Biochemist: The target is UPF0102 protein UR68_C0004G0028 from Candidatus Roizmanbacteria: MSLYRKDLGASGEKIAGNYLVVNKFQILKKNFRSKFGEVDIIAKKNNCIYFIEIKTRSNDRYGKPYEAVTNQKISHLQKAADYFLLKNPSKDLKLKLAVVSIQLDINEIKFFEI

The starting binder is this nanobody: QWQLVESGGGLVQAGGSLRLSCTASGFPFSIIDIGWYRQTAGNEREWVALIQTDGSTNYADSVKGRFTISRDNAKNTVYLQMNSLKPEDTAVYYCTAFEKKSPNTYRFYWGQGTPVTVSS

Folding the sequences together gives this model.
Amino acid sequence: MSLYRKDLGASGEKIAGNYLVVNKFQILKKNFRSKFGEVDIIAKKNNCIYFIEIKTRSNDRYGKPYEAVTNQKISHLQKAADYFLLKNPSKDLKLKLAVVSIQLDINEIKFFEI
Amino acid sequence: QWQLVESGGGLVQAGGSLRLSCTASGFPFSIIDIGWYRQTAGNEREWVALIQTDGSTNYADSVKGRFTISRDNAKNTVYLQMNSLKPEDTAVYYCTAFEKKSPNTYRFYWGQGTPVTVSS
């Protein structure tokens, strides 16, 4: 295997960003951090605002829990989303939580709403 | 097996122009979205431009007004016309394809890259 994957920076965030642009999302913020939580990407599409967790794996060695999001992670995303919207009020936008899962060894991107 | 082959890179003086090409083979060209990325030594790849199957285009702020992406489905080719080139445009330019496999699943593919050098 060439160094191609490593030289690309194997950054799940950059790959996820491309997927979102391809799917007509407008990226609002990356790496939003607060005392209540952290969100990898905040983006909007149509009348929805999405708070997105990015999961990147080099392979499937540990099975595929990729699409399963723990109640703890859902709570974390919800708290960070609530904090962001408190600071950046948006009327009439529907809140969505989502995961972008990336498996690098097969160049695969999956998107899931929670 | 599909391939992405970039061409058109080279050395050009600042203010000049180059036209990059990306030819895809091995699967239906009309159903893939194609973009360009660039990379300088020691840095992560940076998105430059995207053209989708419906003809929609998007550009990074750093190239808006100077670069134009287009596609010719009959030739399975995407072009990146680069005008008013600056030394900071110096990079290896990569063609990237995004293939939708199902409603929530994509595959992405990279070409091998074509180097562009813009001298001052």

Structural biologist: All structures and effects on binding here are computed by a model that predicts and scores interfaces, rather than measured.

Biochemist: What do the binder mutations Q52T and F98L do together?

Structural biologist: Predicted affinity is lower. In the starting binder, Q52 in CDR2 hydrogen-bonds to target K24 and the backbone of V22, while F98 in CDR3 rests against target N18, V22 and I109. The variant has no reliable pose, and this pair alone cannot show which mutation is responsible. The starting sequence remains our template, the best design so far.

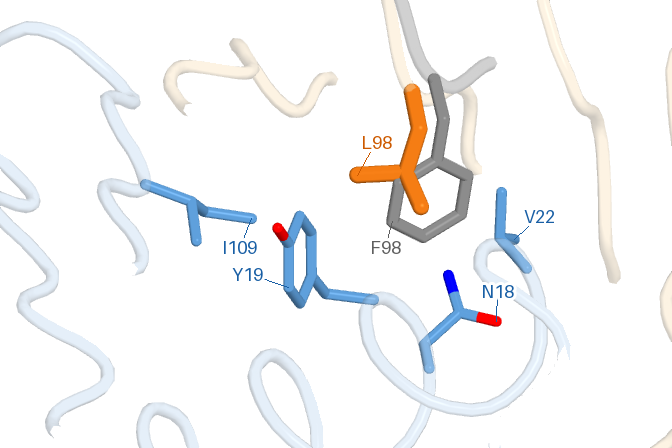
F98L near target N18, V22 and I109, with the old side chain gray, the new one orange and target residues blue. Only one of the repeated predictions is pictured each time, with dashes for its possible hydrogen bonds; some don't hold up in repeat predictions, and the text doesn't count them.

Biochemist: How about N104G with Y106A, both in CDR3?

Structural biologist: That variant is inferior by the score. Binder N104 hydrogen-bonds to the backbone of target F111. Binder Y106 lies against target Y19, N23 and I109, with hydrogen bonds to N23 and the I109 backbone. Alanine removes the ring, a plausible cost, but the pose is uncertain and the two effects cannot be separated.

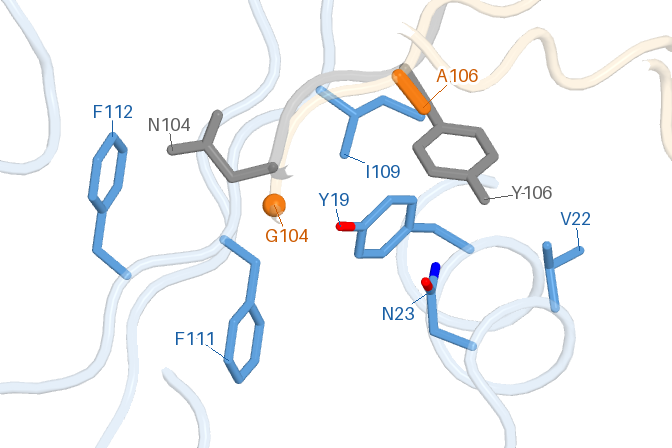
N104G and Y106A with target Y19, N23, I109 and F111.

Biochemist: And F98L alone?

Structural biologist: It is expected to reduce affinity greatly, and the model cannot place the binder with confidence. Leucine is still hydrophobic, so I infer that the surface formed by target N18, V22 and I109 needs phenylalanine's larger, flat ring.

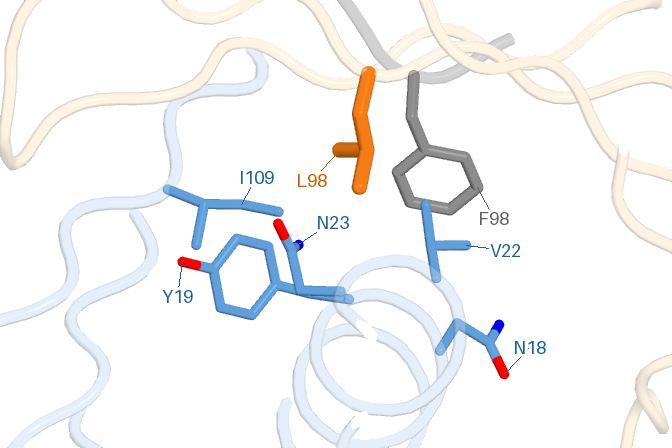
F98L beside target N18, Y19, V22 and I109.

Biochemist: What if F98L is combined with Y106A?

Structural biologist: Predicted affinity is lower, with no dependable pose. Both rings lean on target I109 in the template, so removing them probably hollows out that patch. The contacts do not explain why the drop is smaller than for F98L alone.

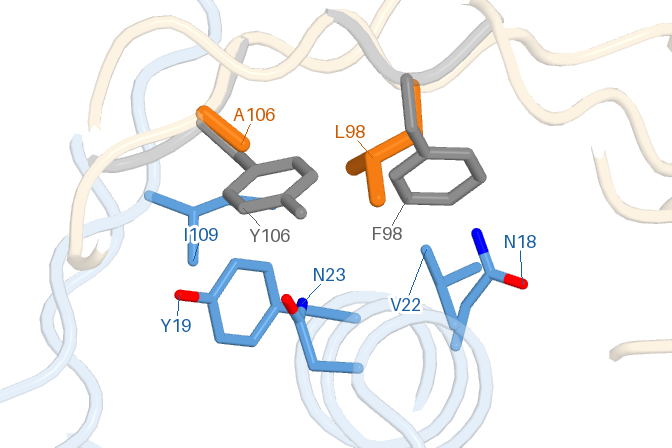
F98L and Y106A with target N18, Y19, N23 and I109.

Biochemist: What about Q52T alone?

Structural biologist: Predicted affinity is much higher, and this becomes the template. Threonine keeps the contact with target V22 but gives up glutamine's hydrogen bonds and its contact with target K24. Binder F98 also loses touch with target V22. Those losses do not explain the gain, though a short, branched side chain may fit beside valine more easily than a long, flexible one. The result also points to F98L as the liability in the first variant.

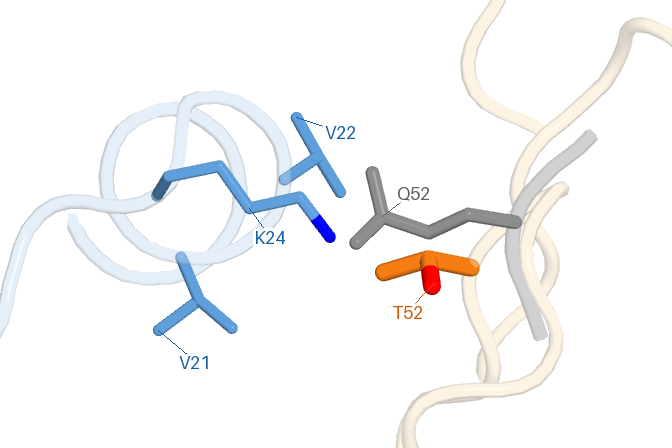
Q52T next to target V21, V22 and K24.

Biochemist: On that template, what comes of L50F with P103L?

Structural biologist: The pair is far inferior by the score. Binder L50 in CDR2 nestles against target V21 and V22, while binder P103 in CDR3 only grazes target Y19. Phenylalanine might crowd the valines, or losing proline might loosen the loop. Without a trustworthy pose, either remains possible.

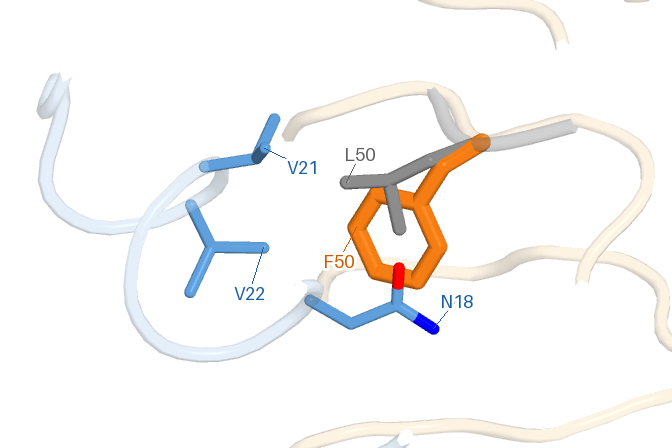
L50F laid onto the template's pose, with target N18, V21 and V22.

Biochemist: How does Y106W fare?

Structural biologist: It is expected to reduce affinity. In this template the tyrosine contacts target Y19, V22, N23 and I109. Tryptophan retains Y19, N23 and the backbone hydrogen bond to I109, but loses the packing against V22 and I109. That suggests the ring's shape matters more than added bulk.

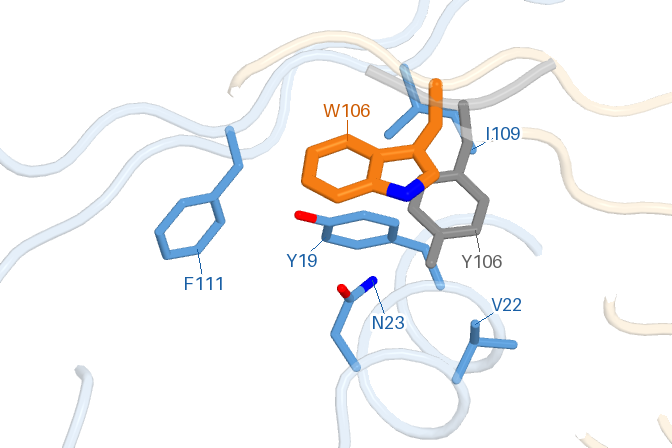
Y106W among target Y19, V22, N23 and I109.

Biochemist: And N58D with F108Y?

Structural biologist: Predicted affinity is much lower, and no convincing complex emerges. Binder N58 in CDR2 merely brushes target V21. Binder F108 in CDR3 sits against target I15, I102, N107 and I109, and its backbone hydrogen-bonds to N107. A hydroxyl could be costly among those isoleucines, although the new charge at binder position 58 may contribute.

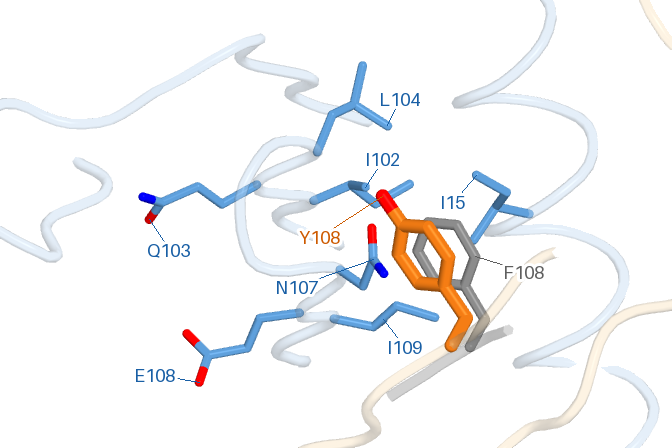
F108Y with target I15, I102, N107 and I109.

Biochemist: What does S56W do in CDR2?

Structural biologist: It is far inferior by the score. Serine makes only glancing contact with target K24, and with tryptophan the binder's placement becomes uncertain. So slight a contact explains little, but the large ring may not fit at this edge.

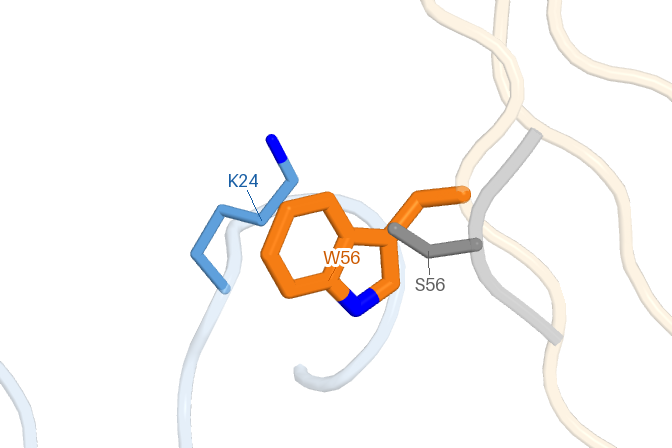
S56W beside target K24.

Biochemist: What about T105D with F108N in CDR3?

Structural biologist: Together they are expected to reduce affinity sharply, leaving no reliable pose. Binder T105 lies against target E108 and K110, where aspartate could be repelled by the glutamate. Asparagine at binder position 108 would offer a polar amide to the target's isoleucines. Either could account for the loss.

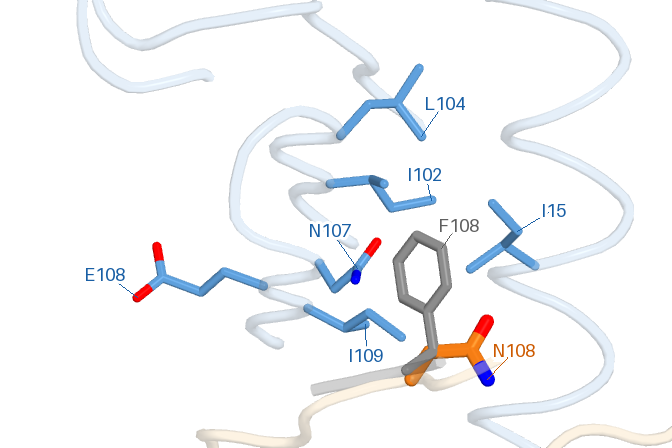
F108N near target I15, I102, N107 and I109.

Biochemist: And T105I?

Structural biologist: Predicted affinity is about the same, so the template keeps threonine. Isoleucine also contacts target E108 and K110. Both side chains branch near the backbone, suggesting that this shape suffices without the hydroxyl.

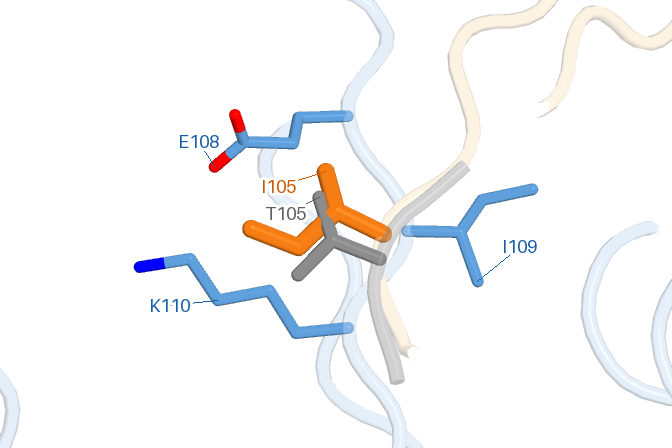
T105I alongside target E108, I109 and K110.

Biochemist: How does N104W compare?

Structural biologist: Its predicted affinity is far lower, and the model settles on no clear pose. Binder N104 pairs with target F111 backbone to backbone, which needs no large side chain. Tryptophan's bulk may obstruct that approach or distort the loop.

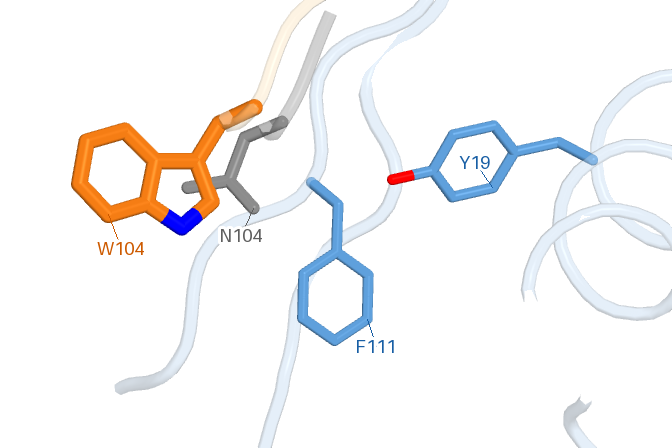
N104W near target Y19 and F111.

Biochemist: What happens with N104G and R107N, both in CDR3?

Structural biologist: This variant is superior by the score, and both mutations join Q52T in the template. Glycine preserves the backbone hydrogen bond with target F111. Binder R107 contacts target I106 and forms a salt bridge with target E108, whereas its replacement only skims target I106 and N107. The salt bridge thus appears dispensable here. Glycine may ease the loop's turn, but neither mutation can be credited alone.

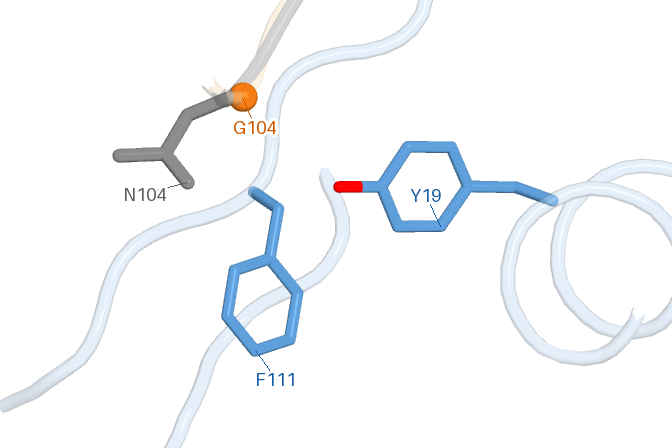
N104G with target Y19 and F111.

Biochemist: From there, what about T53V with F98L?

Structural biologist: Predicted affinity is much lower, without a credible pose. Binder T53 in CDR2 has no consistent target contact, while binder F98 still rests on target N18 and I109. Given its effect alone, F98L is the likelier cause, though T53V may add to it.

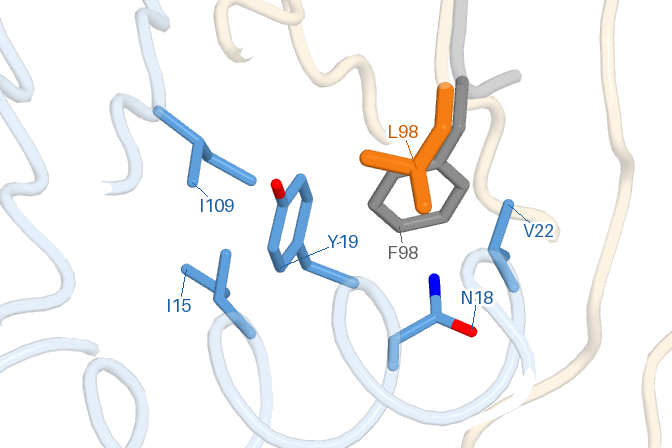
F98L among target I15, N18, V22 and I109.

Biochemist: And Y106L with F108S?

Structural biologist: By the score, that is far inferior, and the binding geometry is unresolved. The template's two rings cover a surface running from target Y19, V22 and N23 across I109 to I15 and I102. Leucine and a small, polar serine probably leave much of it uncovered.

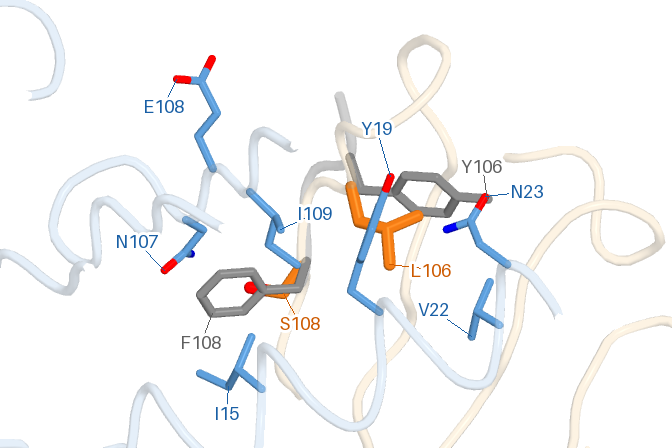
Y106L and F108S laid onto the template's pose, with target I15, Y19, V22 and I109.

Biochemist: What does F98L do with Y106I?

Structural biologist: The combination is expected to reduce affinity greatly, again with no secure placement. Both original rings meet target I109 and the neighbouring helix. Aliphatic replacements seem unable to reproduce that fit, although their separate shares are unknown.

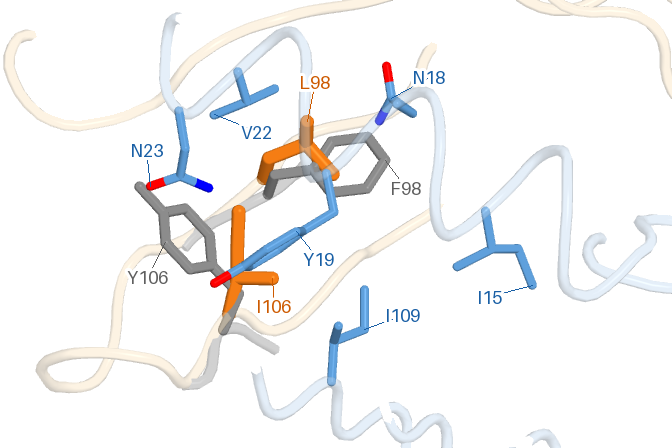
F98L and Y106I beside target N18, Y19, N23 and I109.

Biochemist: Which design is best overall?

Structural biologist: The one carrying Q52T, N104G and R107N. Its predicted affinity is much higher than the starting binder's, with moderate confidence in the modelled interface. Its sequence is: QWQLVESGGGLVQAGGSLRLSCTASGFPFSIIDIGWYRQTAGNEREWVALITTDGSTNYADSVKGRFTISRDNAKNTVYLQMNSLKPEDTAVYYCTAFEKKSPGTYNFYWGQGTPVTVSS

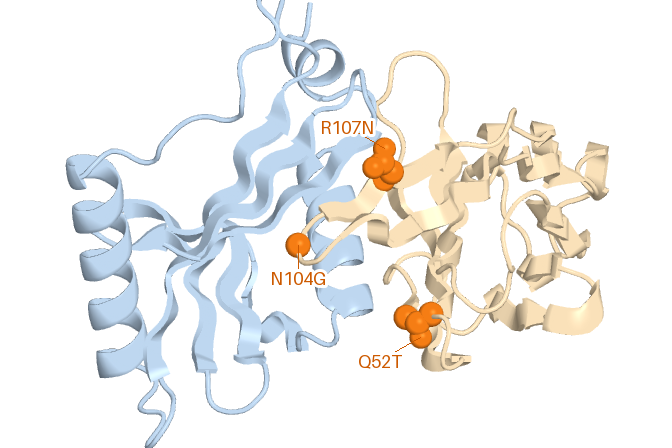
The whole final complex, with the target pale blue, the binder pale orange and the side chains that differ from the start as orange spheres.

Biochemist: So what does this target want from a binder?

Structural biologist: The predictions favor three aromatic residues in CDR3 gathered around target I109. Binder F98 also reaches target N18, binder Y106 covers target Y19, V22 and N23, and binder F108 meets target I15 and I102. Backbone hydrogen bonds from binder positions 104, 106 and 108 align the loop with target F111, I109 and N107, respectively.

Around that core, they favor a compact threonine at binder position 52 beside target V22, and glycine at binder position 104 paired with asparagine at 107. Position 105 accepts threonine or isoleucine. The best design also keeps binder L50 against target V21 and V22. Binder Y37 hydrogen-bonds to target N18 and binder D54 forms a salt bridge with target K24, though no variant tests those two.

The predictions argue against leucine at binder position 98 and tryptophan at 56, 104 or 106. Every variant that replaces one of the three core rings has lower predicted affinity, so they are best kept, although the evidence for F108 comes only from paired mutations.